# Antibody Fv variants against a Hyphomicrobiales antibiotic biosynthesis monooxygenase

The target was an antibiotic biosynthesis monooxygenase from Hyphomicrobiales.

Target sequence: MSAAKIYLDGYLDIPPDRREDVLSALPKHVELTLAEPGCLKFEVVESTEIAGRLLVSEIFVDQAAFEAHQTRNRASDWFRITAGIERHFEVREG

Starting Fv, numbered sequentially along each chain: VH: QVQLVQSGAEVKKPGASVKVSCKASGYRFTFFSINWMRQAPGQGLEWMGWIDAFDFQIKYADKFQGRVTFTLDTSISTAYMELSRLRSDDTAVYYCARPASRETYFLYWGQGTLVTVSS VL: DVVMTQSPLSLPVTLGQPASISCRSSQSLDYGGGYDDLHWYLQKPGQSPQLLIYKVSNRASGVPDRFSGSGSGTDFTLKISRVEAEDVGVYYCMQYLDSPRTFGQGTKLEIK

Predicted structure:
Amino acid sequence: MSAAKIYLDGYLDIPPDRREDVLSALPKHVELTLAEPGCLKFEVVESTEIAGRLLVSEIFVDQAAFEAHQTRNRASDWFRITAGIERHFEVREG
Amino acid sequence: QVQLVQSGAEVKKPGASVKVSCKASGYRFTFFSINWMRQAPGQGLEWMGWIDAFDFQIKYADKFQGRVTFTLDTSISTAYMELSRLRSDDTAVYYCARPASRETYFLYWGQGTLVTVSS
Amino acid sequence: DVVMTQSPLSLPVTLGQPASISCRSSQSLDYGGGYDDLHWYLQKPGQSPQLLIYKVSNRASGVPDRFSGSGSGTDFTLKISRVEAEDVGVYYCMQYLDSPRTFGQGTKLEIK
């Protein structure tokens, strides 16, 4: 029997002066995350309603996969490029 | 139920440092940030910054940059705020708070820690 | 920084009477989607602040419907239709349009 999946939904608001750098780094961040074992979904899209908002939706197969993702993310270029940008996430176990 | 329990009151001399703890319970600590505020006696609230237990990102309010340090110990679900080179006008009640899920406003607050700086 | 200015700073009220607190921001809080990120907290005597109203007009869980919030842009108002003894405390508005988060100076509500 499998452990509970981890679902994450939410957003982050990119300051205008950091937008170009963040959006340029995003495709690689998505590519690396989708290559992780146990990543079932990883989507990041620009909001059509709020300028500078990135909408985030993620699913991982279990807690271990989610923790492995968090460990890789903390060592990534994405972590540095998005430093100080507040994350507004809801995380659930499903 | 969600609780944030802070360490006890401190009395310090000017030039010293203080470290306030905020122990969380009743939720997944690594899913949320912890924000820090302070309130001088008879004064309003002032935001000091946040540390996110989700990814260890940190933001310090500019006023405190260089004097404040936020840290975490995720093994005991505890956040810390250390303020150095204390002055008498750092006398305040210090609060930790957690935002609501996906939101910017603070839903849960610690009970506050009085830090008194006097010679 | 966005400066939040509250008025009045001291608000003595007779039990059962209405009360109104104004919060004004130094720049518009109207976010791209017509969204104002303005919140109200109540700090009762000897207690930590507690959330009262979020996003201008939404009451937090357990907050009586005699509390209401309104406003947009730079002008926001908290109203209490009939003040009760338990409403005593200091009311703060807070914004998060831009970092840092900033609070109003506080409005101390007292029963006269």
């Amino acid at each position: 029997m499998s452990a509970a999946k981890i679902y994450l939904d939410g957003y982050l608001d990119i300051p205008p002066d950091r937008r170009e750098d963040v959006l340029s780094a995003l495709p690689k961040h998505v590519e690396l995350t989708l290559a992780e074992p146990g990543c079932l979904k990883f989507e990041v899209v620009e909001s059509t309603e709020i300028a500078g908002r990135l909408l985030v939706s993620e699913i991982f197969v279990d807690q271990a996969a989610f923790e492995a993702h968090q460990t890789r993310n903390r060592a990534s270029d994405w972590f540095r490029i998005t430093a100080g940008i507040e994350r507004h996430f809801e995380v659930r176990e499903g | 139920q969600v609780q944030l329990v802070q360490s006890g009151a401190e009395v310090k001399k000017p030039g010293a440092s203080v470290k306030v703890s905020c122990k969380a319970s009743g939720y997944r600590f690594t899913f949320f940030s912890i924000n820090w505020m302070r309130q001088a006696p008879g004064q309003g609230l002032e935001w000091m910054g946040w540390i996110d237990a989700f990814d260890f990102q940190i933001k310090y309010a500019d006023k405190f940059q260089g004097r404040v340090t936020f840290t975490l110990d995720t093994s005991i679900s505890t956040a810390y705020m250390e303020l150095s080179r204390l002055r008498s006008d750092d006398t305040a009640v210090y609060y930790c708070a957690r935002p609501a899920s996906r939101e910017t406003y603070f839903l849960y607050w610690g009970q506050g820690t009085l830090v008194t700086v006097s010679s | 920084d966005v400066v939040m200015t509250q008025s009045p700073l001291s608000l003595p009220v007779t039990l059962g009477q209405p009360a109104s607190i104004s919060c004004r921001s130094s720049q518009s809080l109207d976010y791209g989607g017509g969204y104002d990120d303005l919140h109200w907290y109540l700090q009762k005597p000897g207690q930590s602040p507690q959330l009262l109203i979020y996003k201008v007009s939404n009451r937090a869980s357990g907050v009586p419907d005699r509390f209401s919030g309104s406003g947009s842009g730079t002008d926001f108002t908290l109203k209490i239709s009939r003040v009760e003894a338990e409403d005593v405390g200091v009311y703060y508005c807070m914004q998060y349009l831009d970092s840092p988060r900033t609070f109003g100076q506080g409005t101390k509500l007292e029963i006269k």

All structures and binding outcomes were computed predictions, with no affinity measurements behind them.

## The first and second heavy-chain loops

The first trial made heavy-chain p.Phe31Leu in CDR-H1, and predicted affinity fell. Leucine still lay against target Val91, as phenylalanine had, and new contacts appeared elsewhere, with target Phe79 and His88. The contacts therefore did not explain the decline, although a broad aromatic ring may have covered this surface better than a smaller, branched side chain. The starting design remained the parent.

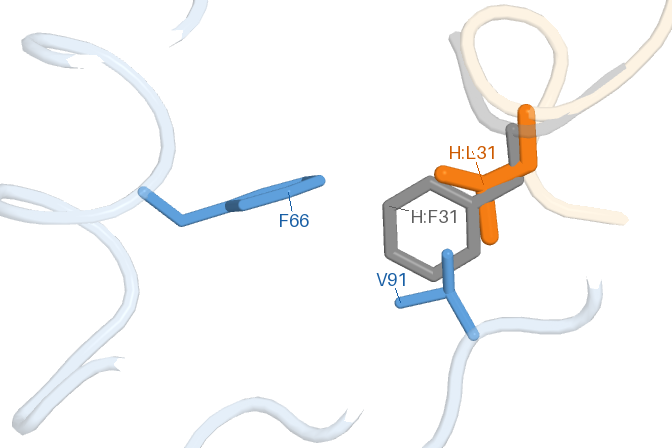
Heavy-chain p.Phe31Leu beside target Phe66 and Val91, with the old side chain in gray, the new one in orange and target residues in blue. Each close-up shows one of several predicted models, with close polar atoms joined by dashes; some don't hold up in repeat predictions, and the text doesn't count them.

Heavy-chain p.Phe54Leu and p.Asp55Val, combined in CDR-H2, were predicted to impair binding severely. In the parent, Phe54 sat among target Leu8, Phe66, Gln70, Phe89 and Val91, a mostly hydrophobic patch, while Asp55 formed a salt bridge with target Arg87. The variant could not be placed reliably on the target. Reduced nonpolar bulk, the missing charge or both could have been responsible.

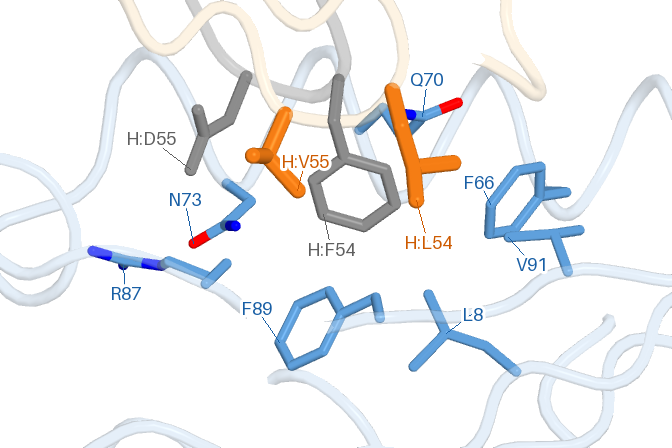
Heavy-chain p.Phe54Leu and p.Asp55Val with target Leu8, Phe66, Gln70, Arg87, Phe89 and Val91.

The next trial paired heavy-chain p.Arg28Thr with p.Gln57Leu, and the predicted effect was strongly negative. Arg28 had supplied a hydrogen bond to target Gln63 and a salt bridge to Glu93. Heavy-chain Gln57 had hydrogen-bonded to the target backbone at Phe79 and Gly84 while resting against Phe79 and Arg87. No dependable binding orientation emerged for the variant. Threonine lacked the charge and leucine the amide for those polar interactions, but their effects were not separated.

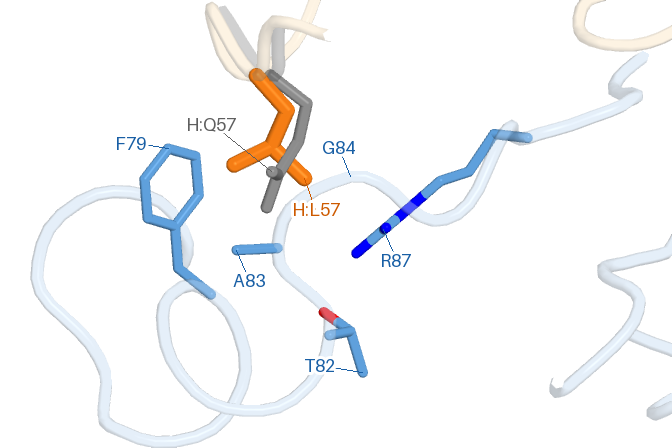
Heavy-chain p.Gln57Leu, superimposed on the parent's pose, with target Phe79, Gly84 and Arg87.

With heavy-chain p.Phe56Gln alone, the Fv was expected to be a much weaker binder. The phenylalanine had lain against target Arg74, and without it the geometry of the complex became uncertain. Arginine offered a hydrocarbon stem as well as a charged tip, and a flexible, polar glutamine was plausibly a poor partner for that stem.

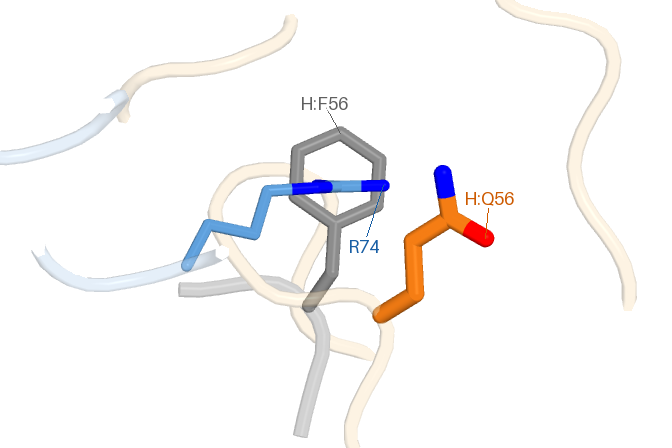
Heavy-chain p.Phe56Gln next to target Arg74.

Heavy-chain p.Phe54Glu lowered predicted affinity sharply. It removed the ring from the patch around target Leu8, Phe66 and Phe89, and the resulting model was too uncertain for new contacts to be assigned. The likely cost was that of stripping water from a carboxylate in largely nonpolar surroundings. The starting design was thus still the parent.

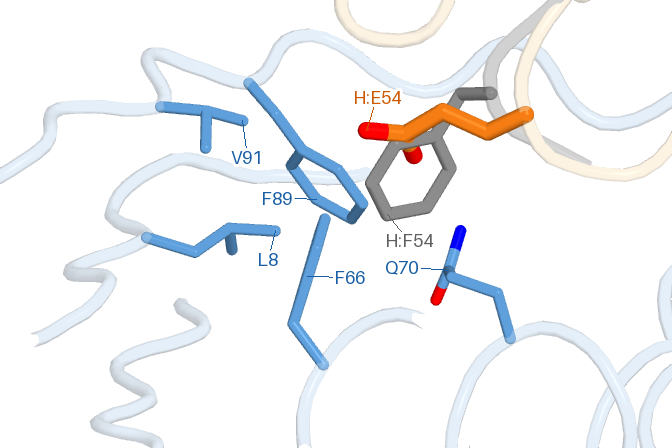
Heavy-chain p.Phe54Glu, overlaid on the parent's pose, among target Leu8, Phe66, Gln70, Phe89 and Val91.

## CDR-H3 and the surrounding loops

Heavy-chain p.Ser101Pro in CDR-H3 was predicted to improve binding. Serine had only grazed target Phe89 and Glu90, whereas proline packed against Glu90, and heavy-chain Phe31 gained contact with target Glu93. Proline's constrained backbone may also have steadied the adjacent heavy-chain Arg102, which formed a main-chain hydrogen bond with the backbone of target Phe89. This variant became the parent.

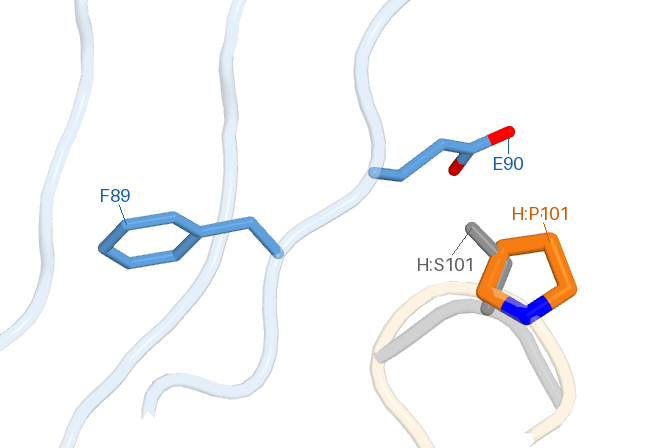
Heavy-chain p.Ser101Pro beside target Phe89 and Glu90.

When heavy-chain p.Asp52Glu and p.Asp55Leu were introduced together, predicted affinity fell steeply. Position 52 lost its marginal contact with target Arg87, and Leu55 exchanged the salt bridge to that arginine for packing against target Gln70, Asn73, Arg74 and Phe79. Nearby, heavy-chain Phe54 lost target Leu8, and heavy-chain Gln57 lost both its hydrogen bond to Phe79 and its contact with Arg87. The added packing apparently could not compensate for a disturbed polar network, and the parent was kept.

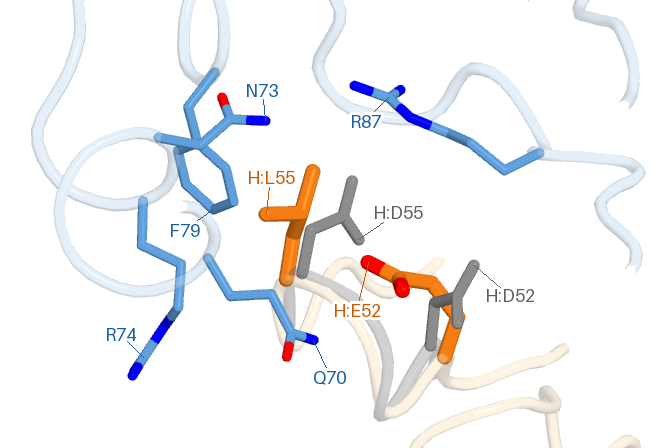
Heavy-chain p.Asp52Glu and p.Asp55Leu with target Gln70, Asn73, Arg74, Phe79 and Arg87.

Heavy-chain p.Trp50Ser with light-chain p.Tyr31His had a large negative predicted effect. Tryptophan had covered target Gly84, Ile85 and Glu86 and hydrogen-bonded to Glu86, while the short serine made no lasting contact. Light-chain Tyr31 had rested on target Ile50, but histidine only brushed Tyr11, Arg53 and His88. Despite gains in CDR-H1, other hydrogen bonds to target Gly84 and Glu86 also disappeared. This suggested a loosened hold on that target loop, though neither change was tested alone.

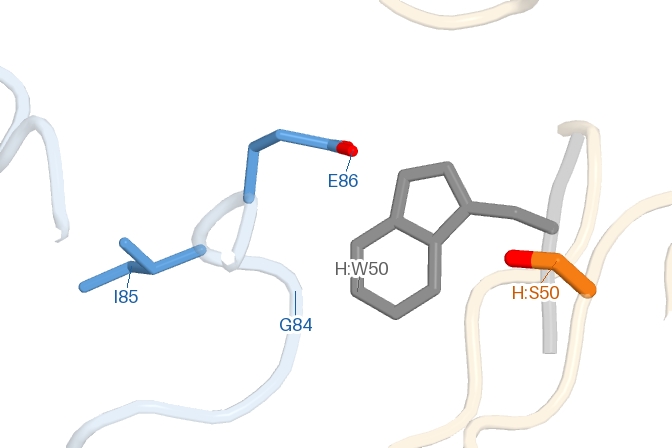
Heavy-chain p.Trp50Ser beside target Gly84, Ile85 and Glu86.

The combination of heavy-chain p.Arg28Asn and p.Thr104Ser left predicted affinity about the same. Asn28 kept the hydrogen bond to target Gln63 but gave up the salt bridge to Glu93, and position 104 stayed peripheral, near target His88. Heavy-chain Thr30 gained a backbone hydrogen bond to target Gln70, while heavy-chain Arg102 lost its packing against target Phe89. The Glu93 salt bridge thus seemed dispensable here. Neither change was carried forward.

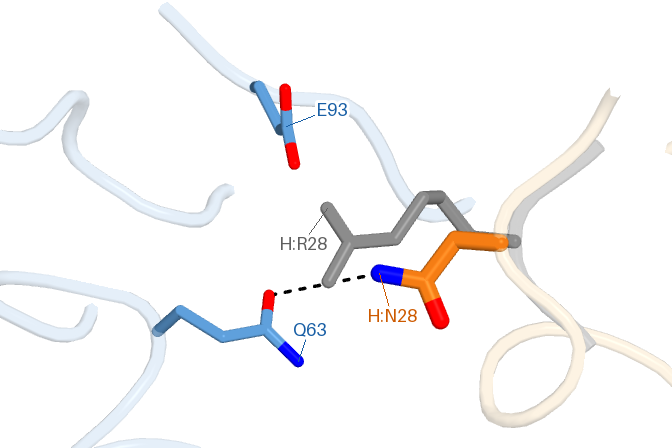
Heavy-chain p.Arg28Asn with target Gln63 and Glu93.

## CDR-L1 and the heavy-chain aromatic positions

Heavy-chain p.Phe31Trp and light-chain p.Gly33Lys gave a variant expected to be a stronger binder. Phe31 had contacted target Phe66, Val91 and Glu93, whereas the larger indole lay along Val91, Arg92 and Glu93. Heavy-chain Thr30 and Phe54 also gained contacts with target Gln70. Light-chain Lys33 packed against target Ile50, which glycine had scarcely reached, but brought its positive charge close to target Arg53. This trial alone could not apportion the gain, and both changes entered the parent.

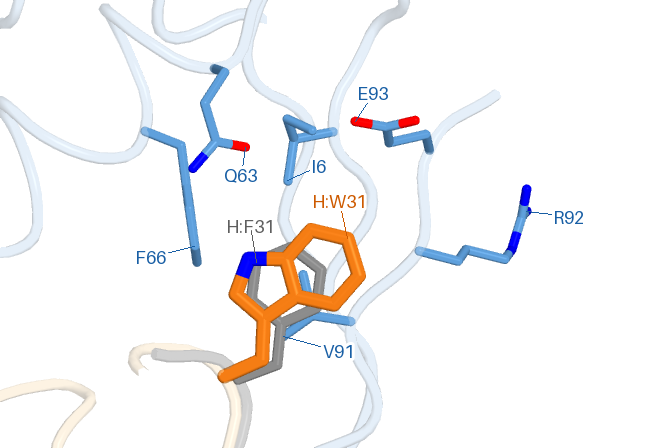
Heavy-chain p.Phe31Trp with target Phe66, Val91, Arg92 and Glu93.

Heavy-chain p.Trp50Tyr and p.Lys59His were predicted to impair binding greatly. Tyrosine retained contact with target Glu86 but no longer covered Gly84 and Ile85, while position 59 merely skirted Gly84 with either side chain. Contacts gained elsewhere, with target Phe79 and His88, did not rescue the variant. Both replacements of Trp50 had accompanied large predicted losses, suggesting that this loop needed the full indole surface, although each came with a second change.

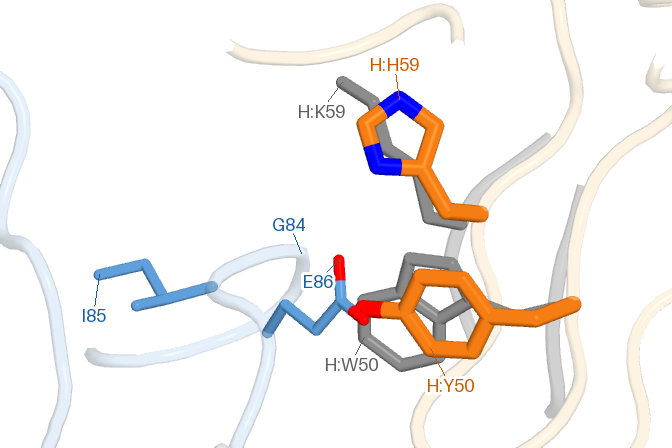
Heavy-chain p.Trp50Tyr and p.Lys59His near target Gly84, Ile85 and Glu86.

For heavy-chain p.Phe54Tyr, the predicted effect was essentially neutral. The ring kept its contacts with target Leu8, Phe66, Gln70 and Phe89, and the residue added a hydrogen bond to His69 and a backbone hydrogen bond to Gln70. The new bonding may only have repaid the cost of taking the hydroxyl out of water. The parent retained phenylalanine.

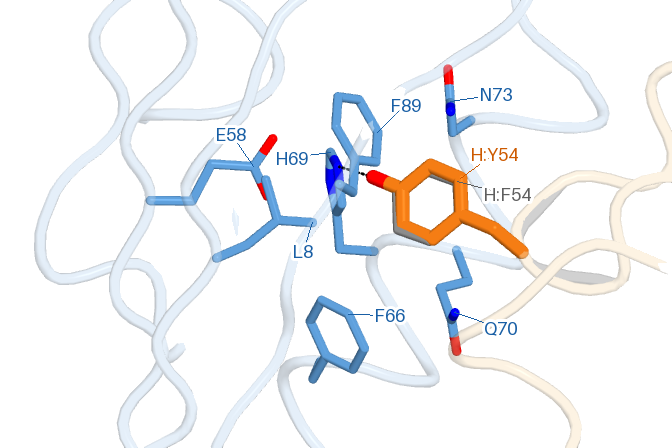
Heavy-chain p.Phe54Tyr among target Leu8, Phe66, His69, Gln70 and Phe89.

With heavy-chain p.Phe32His and p.Phe54Met, predicted affinity rose. Methionine engaged target Leu8, Phe66, Gln70 and Phe89 just as phenylalanine had, position 32 made no persistent target contact before or after, and heavy-chain Thr30 lost its backbone hydrogen bond to Gln70. The contacts offered no clear explanation. Flexible methionine may have fitted the patch more comfortably, or histidine may have altered CDR-H1 indirectly. Both changes were carried forward.

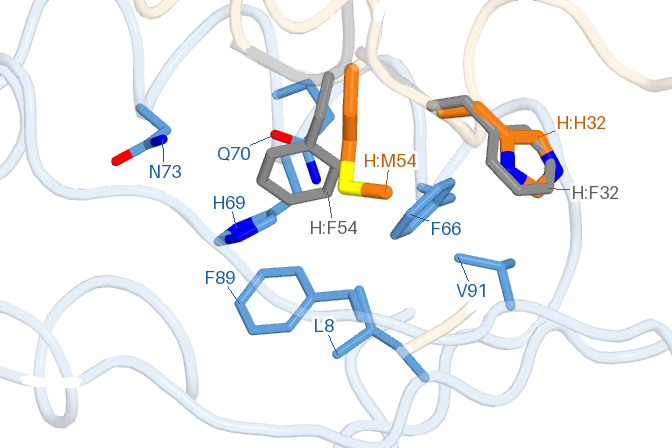
Heavy-chain p.Phe32His and p.Phe54Met with target Leu8, Phe66, Gln70 and Phe89.

Heavy-chain p.Arg28Asn combined with p.Met54Gln was expected to make a weaker binder. Asn28 lost the salt bridge to target Glu93 and only skimmed Gln63. Heavy-chain Gln54 kept target Phe66 and Phe89 but lost Leu8 and Gln70. Because Asn28 had been tolerated in an earlier pairing, the likelier cause was the exchange of methionine's nonpolar side chain for a polar one of similar length. The parent was unchanged.

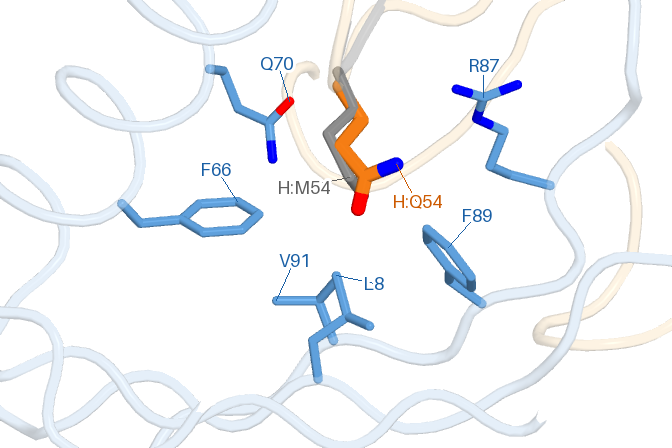
Heavy-chain p.Met54Gln among target Leu8, Phe66, Gln70 and Phe89.

## The surfaces at target Ile50 and Arg74

Light-chain p.Lys33Gly restored the starting residue and made no appreciable difference to predicted affinity. Packing against target Ile50 dwindled, the like-charge approach to Arg53 was removed, and light-chain Tyr96 lost contact with target His88. Lysine's benefits and costs may have cancelled. By inference, heavy-chain Trp31 had supplied most of their earlier joint gain. Lys33 stayed in the parent.

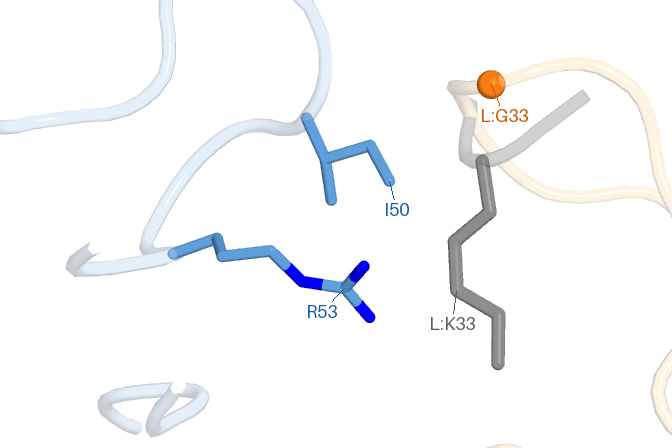
Light-chain p.Lys33Gly beside target Ile50 and Arg53.

Heavy-chain p.Phe56Leu with light-chain p.Tyr31Ala was predicted to leave binding much as it was. Leucine preserved the packing against target Arg74, which, set beside the glutamine result, suggested that nonpolar character mattered more than aromaticity. Light-chain Tyr31 had no stable target contact in this parent, and alanine only lightly touched target Ile50. Light-chain Tyr96 shifted its packing from target His88 to Glu86. Neither change was retained.

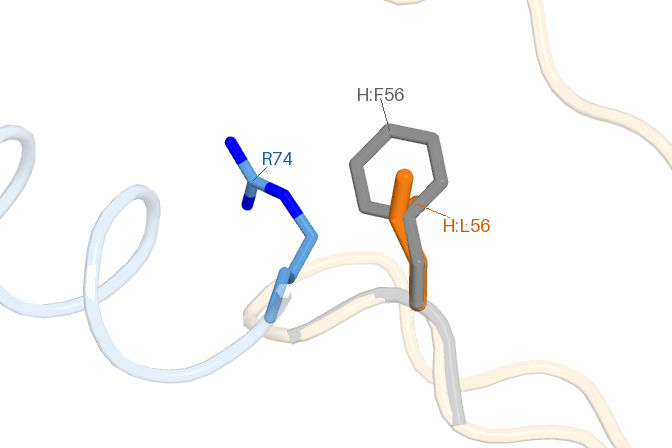
Heavy-chain p.Phe56Leu next to target Arg74.

## The interface as a whole

The best design carried heavy-chain p.Phe31Trp, p.Phe32His, p.Phe54Met and p.Ser101Pro, together with light-chain p.Gly33Lys. Its interface was modelled with confidence, and it was expected to be a far stronger binder than the starting Fv.

Final sequence: VH: QVQLVQSGAEVKKPGASVKVSCKASGYRFTWHSINWMRQAPGQGLEWMGWIDAMDFQIKYADKFQGRVTFTLDTSISTAYMELSRLRSDDTAVYYCARPAPRETYFLYWGQGTLVTVSS VL: DVVMTQSPLSLPVTLGQPASISCRSSQSLDYGKGYDDLHWYLQKPGQSPQLLIYKVSNRASGVPDRFSGSGSGTDFTLKISRVEAEDVGVYYCMQYLDSPRTFGQGTKLEIK

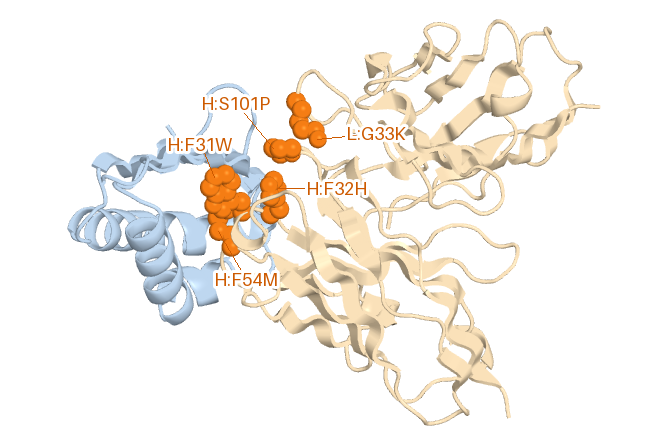
The whole final complex, with the target in pale blue, the binder in pale orange and side chains that differ from the start as orange spheres.

The predictions favored an interface carried mainly by the heavy chain. Its preferred residues were tryptophan at 31 along target Val91 to Glu93, tryptophan at 50 across target Gly84 to Glu86, and proline at 101 against target Glu90. Heavy-chain position 54 suited methionine, tested only alongside His32, or an aromatic ring facing target Leu8, Phe66 and Phe89. Heavy-chain position 56 suited phenylalanine or leucine against target Arg74. The favored designs also kept heavy-chain Asp55 paired with target Arg87 and heavy-chain Gln57 bonded to the target backbone. Heavy-chain Arg102 at target Phe89, and light-chain Tyr96 and Arg101 at target Glu86, made polar contacts but were never varied.

Heavy-chain position 28 and light-chain positions 31 and 33 appeared more forgiving. The predictions argued against smaller side chains at heavy-chain 31 and 50, a carboxylate or amide at 54, an amide at 56, and trading the polar interactions at 55 and 57 for hydrophobic bulk.